# Reshaping a nanobody against an acyl carrier protein

The target is an acyl carrier protein from an unclassified Pseudomonas.

Target sequence: MDREGVTQRVLDALGIILVDKSHIRDNATFAEMLLDDDDVQMLLERLEETFGCQFPQRVRESARKRPDRVSVPVIVDLIMLMGRDLPGRRLRR

Starting nanobody, numbered sequentially rather than by an antibody scheme: EVQLQASGGGLVQPGGSLRLSCAASGISVSNVFLSWYRQAPGKQREVVATITIFGFALYQDSVEGRFTISRDMAKNTVYLQMNSLKPEDTAVYFCNAIDFDRGDREYWGQGTQVTVSS

The two are predicted to dock like this:
């Protein structure tokens, strides 16, 4: 699945999780979408199930501390990194 | 032709600092996932830090808080700032690039030796 397809799946998940969908965009930060810690947990769990991956704990911590630095493209980056595990490459926890 | 040229290694005392540089040509550092790996004698090569296309940094637990990966787009260079160095950080350090848009092509630089010793 290419970046565009992964992005659409992330946007779909945000649309399911968030009551107020008005801030959802393919370039939005977690701060702009007003995600709280529970929203972030639900999002990451849904995406882990959808893509068969496991996000590093640092991702949720970063979203809590600096929601302006975690965005839809960042999450897509991480999914592409983890979803393309090749022999000898392993995402760190 | 893609080339990654790592430099900046050396001998340093425990608690010291070094900054590794990896100059890229044939690719743009803004379009690829960039990592630093290290390999100590008798050990497997391990990822130390990764920076994604949109700038999210990930670190090995043992270096978190001490090492910082960064990019300079104008110089097409990736860096590893290593602070509070420990003897356990002694290794050959390699830079790596992965282009997920071009068949998940992977590129490696030559290593630069970091030695942390009294």
């Amino acid at each position: 699945m290419d970046r565009e397809g992964v992005t659409q799946r992330v946007l779909d998940a945000l649309g399911i999780i968030l009551v107020d969908k008005s801030h959802i965009r393919d370039n939005a930060t977690f701060a702009e979408m007003l995600l709280d810690d529970d929203d972030v947990q639900m999002l990451l769990e849904r995406l882990e199930e959808t893509f068969g991956c496991q996000f590093p704990q640092r991702v949720r911590e970063s979203a809590r501390k600096r929601p302006d630095r975690v965005s839809v493209p960042v999450i897509v980056d991480l999914i592409m990194l983890m979803g393309r595990d090749l022999p000898g490459r392993r995402l760190r926890r | 032709e893609v080339q990654l040229q790592a430099s900046g290694g050396g001998l340093v005392q425990p608690g010291g600092s070094l900054r590794l540089s990896c100059a890229a040509s044939g690719i743009s550092v803004s379009n690829v996932f960039l990592s630093w790996y290290r390999q100590a004698p008798g050990k497997q090569r391990e990822v130390v830090a990764t920076i994604t296309i949109f700038g999210f940094a990930l670190y090995q637990d043992s270096v978190e808080g001490r090492f910082t990966i960064s990019r300079d787009m104008a110089k097409n260079t990736v860096y590893l700032q290593m602070n509070s160095l420990k003897p356990e950080d002694t290794a050959v350090y390699f830079c790596n690039a992965i282009d997920f848009d071009r068949g998940d092509r992977e590129y490696w630089g030559q290593g630069t030796q970091v030695t942390v010793s009294s």

All structures and outcomes here are computed rather than measured, so every verdict on binding is a prediction from a modeled interface.

## CDR2 and the target's helices

Problem: Binder Y59 in CDR2 rests against target R58. What happens on swapping Y to G at position 59?

Solution: The variant scores below the starting design, which remains the current lead. G59 hardly reaches target R58, the binder shifts, and binder E64 loses its salt bridge to that arginine. Binder F54 also leaves target V74. Glycine's flexibility may loosen this stretch.

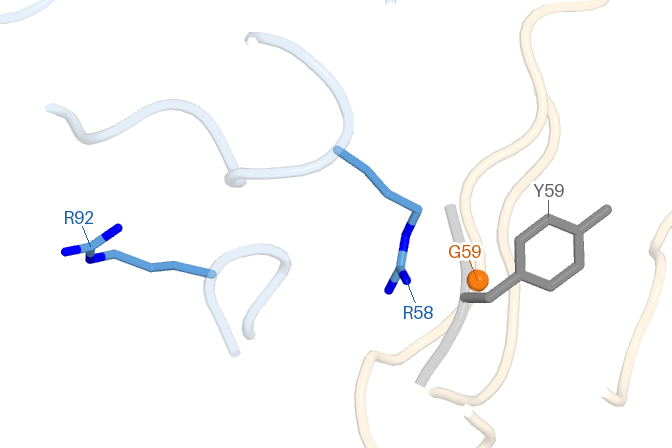
Y to G at position 59, with the old side chain gray, the new residue orange, and target R58 and R92 blue. These views use one predicted model apiece and draw its polar contacts as dashes; the discussion ignores those that don't recur across predictions.

Problem: Binder T50 only grazes target L81. How does T to A at position 50 fare?

Solution: It scores far below the current lead, and no reliable binding arrangement emerges. So faint a contact does not explain this; threonine may help shape the binder's own surface.

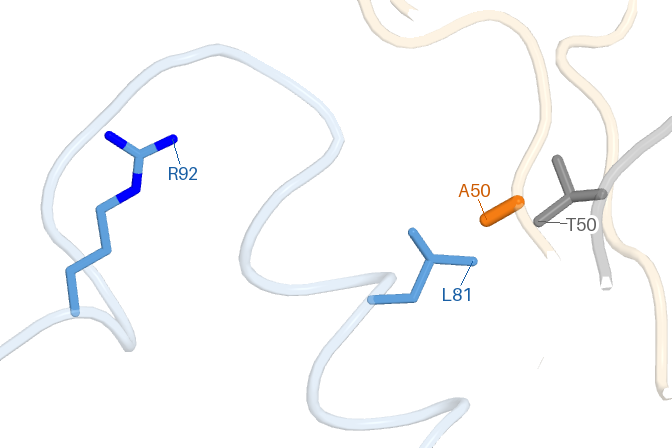
T to A at position 50, with target L81 and R92.

Problem: Binder F56 lies against target V59, S62, V74 and L78. What follows from F to I at position 56?

Solution: This variant lands far below the current lead and cannot be placed with confidence. Isoleucine is also hydrophobic, but probably cannot span this patch as a flat ring does.

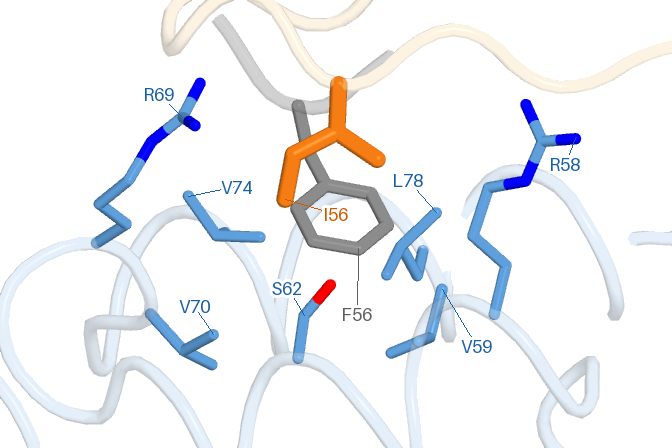
F to I at position 56, with target V59, S62, V74 and L78.

## CDR3 around target R84

Problem: Binder I98 makes only glancing contact with target R89. What does I to L at position 98 do?

Solution: The variant scores above the current lead and replaces it. L98 settles against target R84, perhaps because branching farther from the backbone suits the nonpolar stem of that arginine.

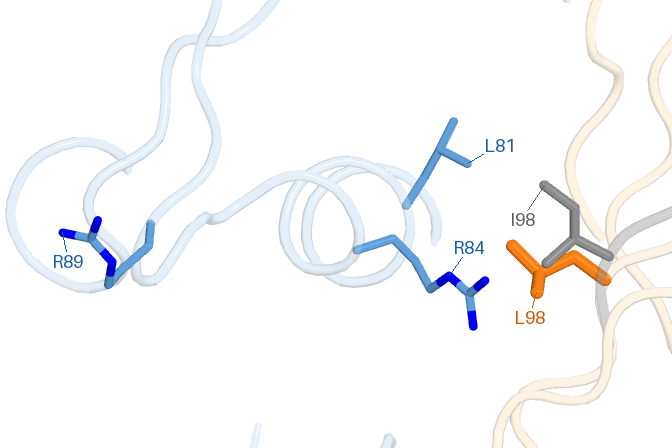
I to L at position 98, with target L81, R84 and R89.

Problem: Binder F100 sits against target M80 and R84. How does F to L at position 100 compare?

Solution: Scoring above the current lead, this swap is carried forward too. L100 keeps both partners, although binder L98 leaves target R84. The contacts do not explain the gain; a smaller hydrophobic group may simply fit more easily.

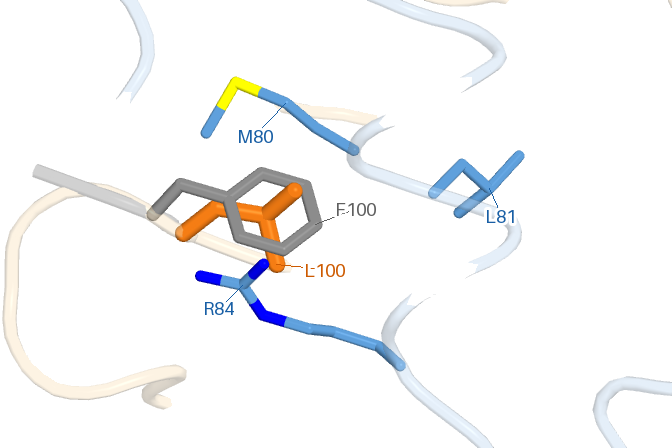
F to L at position 100, with target M80, L81 and R84.

Problem: Binder D104 lies against target R84 and forms a salt bridge with it. What comes of D to W at position 104?

Solution: The result is far below the current lead, with no dependable placement. Tryptophan removes the negative charge that pairs with arginine and adds bulk, and either could be responsible.

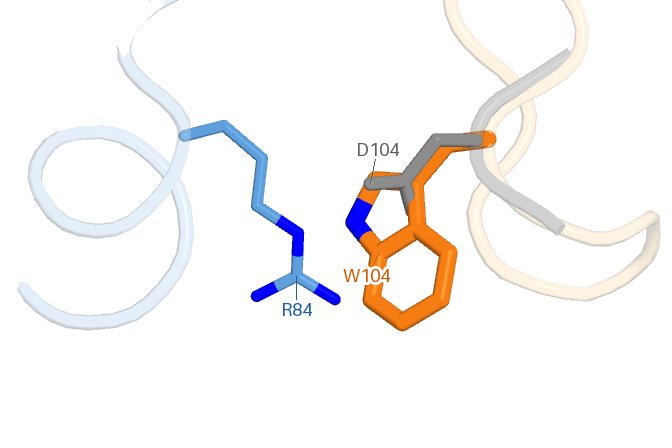
D to W at position 104, overlaid on the earlier pose beside target R84.

## CDR2 along target V74 to L81

Problem: Binder F56 now contacts target R58 as well as V59, S62, V74 and L78. Where does R put the design, in a swap of F to R at position 56?

Solution: It scores far below the current lead, and its position on the target is uncertain. A positive charge is probably unwelcome on a largely nonpolar patch beside target R58.

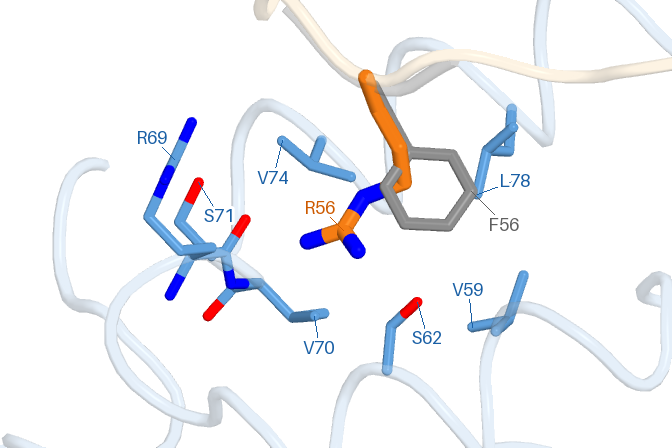
F to R at position 56, overlaid on the earlier pose with target V59, S62, V74 and L78.

Problem: Binder F54 touches target R3, P73, V74 and D77, and its backbone hydrogen-bonds to that aspartate. What is the effect of F to M at position 54?

Solution: The variant falls far below the current lead. M54 retains these contacts except the one with target R3, while binder L58 loses target L91. A flexible chain may cover this surface less well than a rigid ring.

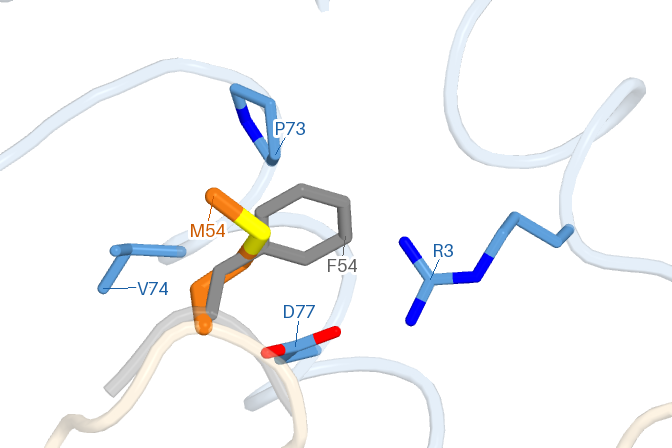
F to M at position 54, with target R3, P73, V74 and D77.

Problem: In the current lead, binder T50 hydrogen-bonds to target R89. How does T to I at position 50 turn out?

Solution: It scores far below the current lead. I50 trades the hydrogen bond for contact with target L81 and L91, and the binder shifts. Binder A57 and Y59 lose their hold on target R58, and binder L58 leaves target P56. Since alanine also fares badly, threonine's size and hydroxyl may both matter.

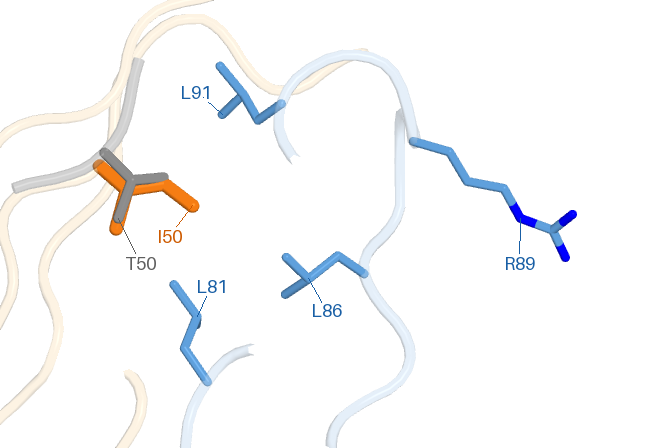
T to I at position 50, with target L81, R89 and L91.

Problem: Binder F56 spans target R58, V59, S62, V74 and L78. What about F to L at position 56?

Solution: Leucine leaves the design far below the current lead, without a convincing docked structure. As with isoleucine, hydrophobicity alone seems insufficient.

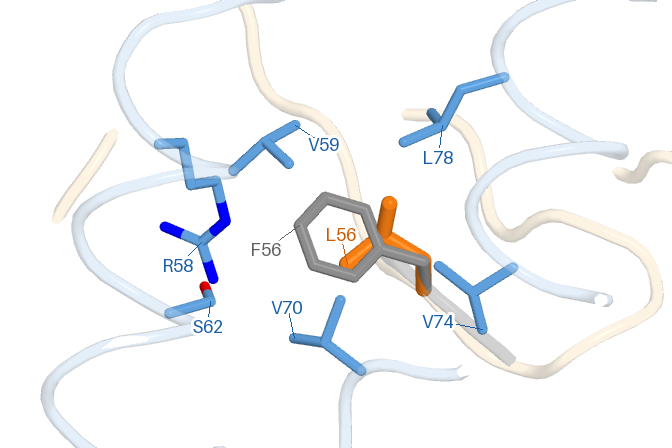
F to L at position 56, overlaid on the earlier pose with target V59, S62, V74 and L78.

Problem: The backbone of binder I53 hydrogen-bonds to target D77. What results from I to P at position 53?

Solution: This variant scores above the current lead and takes its place. Proline has no backbone NH to donate and instead rests against target D77. Target R3 leaves binder F54 and forms a salt bridge with binder D101. That new pairing, or a stiffer loop, may outweigh the lost hydrogen bond.

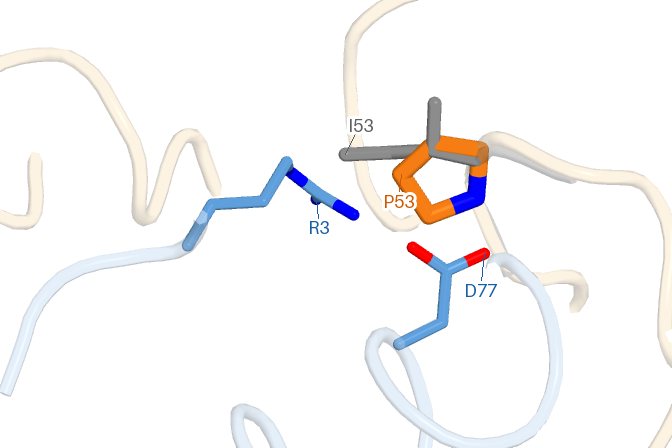
I to P at position 53, with target R3 and D77.

## CDR3 beside target M80 and L86

Problem: Binder L100 leans on target M80 and R84. How does L to S at position 100 fare?

Solution: The score drops far below the current lead's. S100 scarcely reaches either partner, and binder D101 loses its bridge to target R3. Binder F54 and L98 regain target R3 and R84, respectively, but this apparently cannot replace the missing hydrophobic bulk.

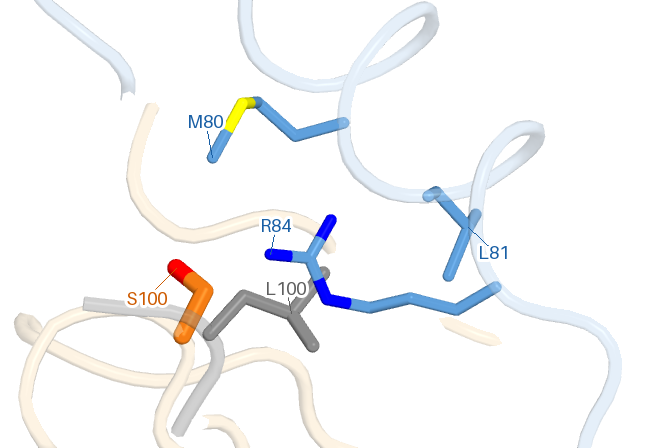
L to S at position 100, with target M80, L81 and R84.

Problem: Binder L98 now rests on target L86. What happens with L to N at position 98?

Solution: It scores below the current lead. N98 has no consistent target contact, suggesting that a polar amide of similar size is a poor partner for the target's leucine.

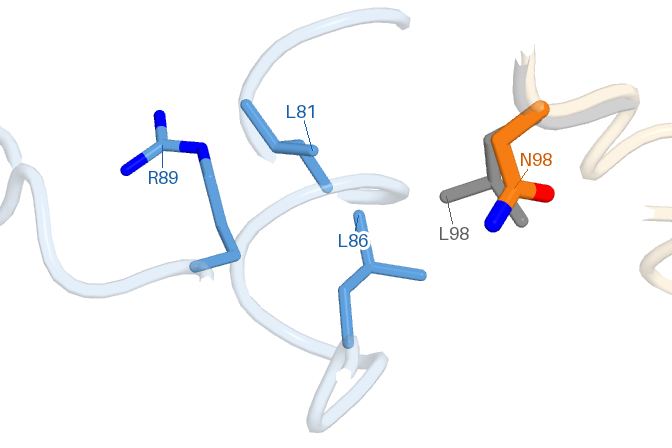
L to N at position 98, with target L81, L86 and R89.

## CDR2 between target R58 and D77

Problem: Binder Y59 still lies against target R58. How does Y to N at position 59 compare?

Solution: The variant scores about level with the current lead and is not carried forward. N59 only brushes target R58, so the ring's contact seems dispensable. Glycine's earlier cost more likely reflects flexibility than lost packing.

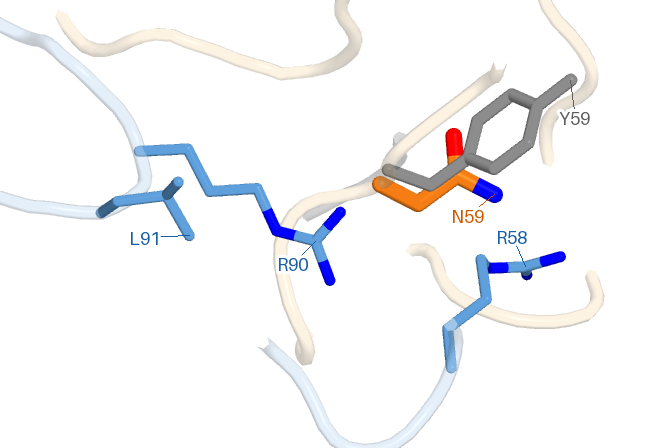
Y to N at position 59, with target R58, R90 and L91.

Problem: Binder F56 reaches from target R58, V59 and S62 across to V74 and L78. What does F to V at position 56 do?

Solution: Valine scores far below the current lead. It keeps only target V74 and L78, while binder F54, L58 and Y59 lose target V74, P56 and R58, respectively. The ring probably bridges two helices and helps seat its neighbors.

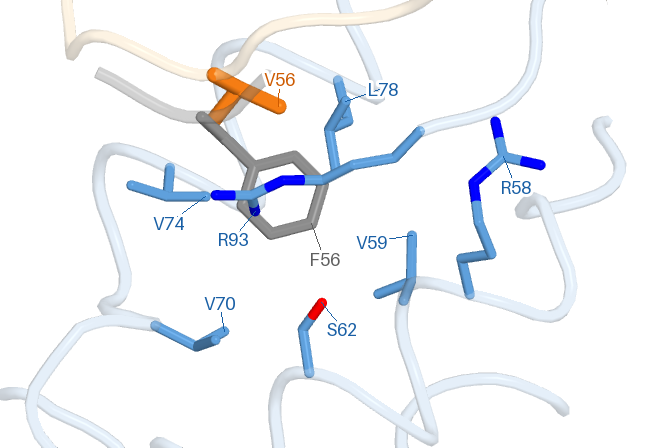
F to V at position 56, with target R58, V59, S62, V74 and L78.

Problem: Binder T52 both touches and hydrogen-bonds to target D77. What follows from T to K at position 52?

Solution: The design comes out far below the current lead, with no trustworthy placement. Lysine could in principle pair with aspartate, but is probably too long for a spot that a short hydroxyl side chain already reaches.

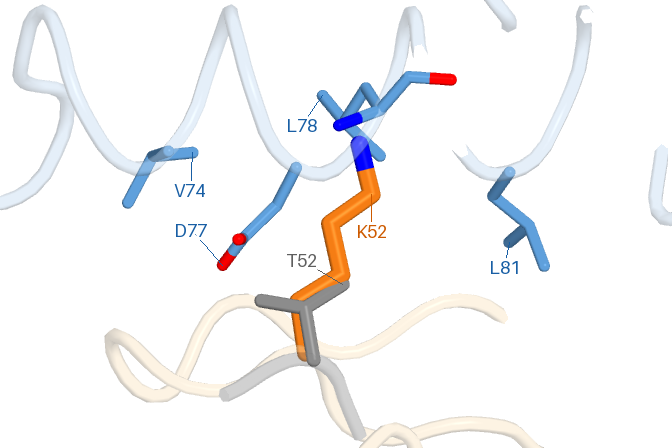
T to K at position 52, overlaid on the earlier pose with target V74, D77, L78 and L81.

## CDR3 and CDR1 near target R3 and D77

Problem: Binder D101 forms a salt bridge with target R3. What is the effect of D to G at position 101?

Solution: This swap scores below the current lead. G101 makes no lasting target contact, and target R3 returns to binder F54. The charge pair likely helps, though added loop flexibility could also explain the decline.

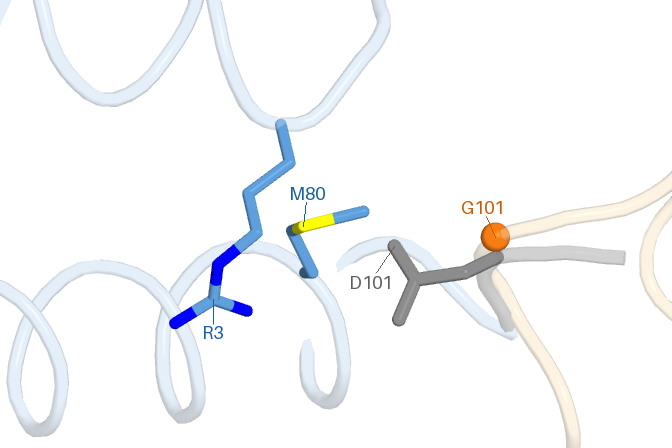
D to G at position 101, with target R3 and M80.

Problem: Binder F33 in CDR1 sits against target D77 and L81. How does F to W at position 33 turn out?

Solution: It scores far below the current lead and yields no reliable complex. The larger ring may crowd the target helix.

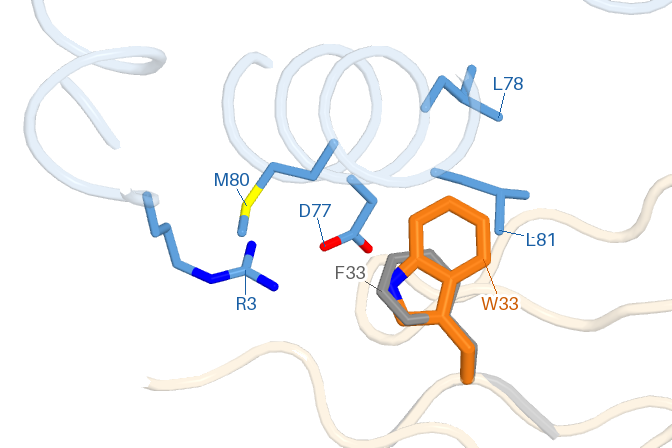
F to W at position 33, overlaid on the earlier pose with target D77, M80 and L81.

## The whole interface

The best design combines I to P at position 53, I to L at position 98 and F to L at position 100. It scores far above the start, and its interface is confidently predicted.

Final sequence: EVQLQASGGGLVQPGGSLRLSCAASGISVSNVFLSWYRQAPGKQREVVATITPFGFALYQDSVEGRFTISRDMAKNTVYLQMNSLKPEDTAVYFCNALDLDRGDREYWGQGTQVTVSS

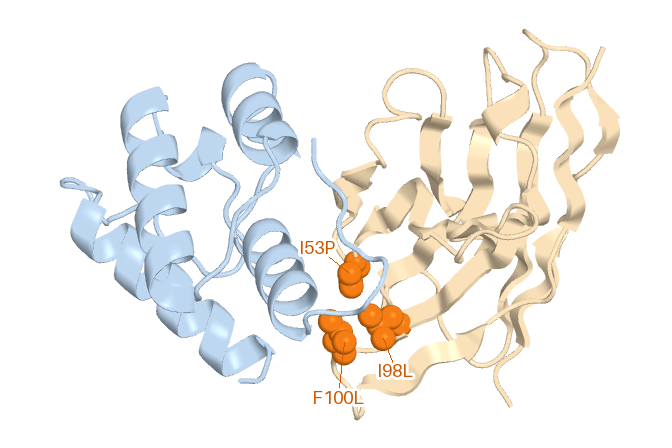
The final complex, with the target pale blue, the binder pale orange and the changed side chains as orange spheres.

The predictions favor a binder that closely fits the target helix from P73 to R84. On the binder, that means phenylalanines at 33, 54 and 56, with hydrogen bonds from T52 and the F54 backbone to target D77. They also favor threonine at 50, proline at 53 and medium-sized hydrophobic leucines at 98 and 100.

Around this core, the modeled interface pairs acidic side chains with arginines. Binder D101 meets target R3, and binder D104 meets target R84. Binder E64 and E106 pair with target R58 and R89, though no swap tests them. Binder position 59 tolerates asparagine.

The predictions disfavor replacing the rings at binder positions 54 and 56 with nonaromatic chains, adding bulk at 33, 52 or 104, making 50 nonpolar, making 98 or 100 polar, and placing glycine at 59 or 101.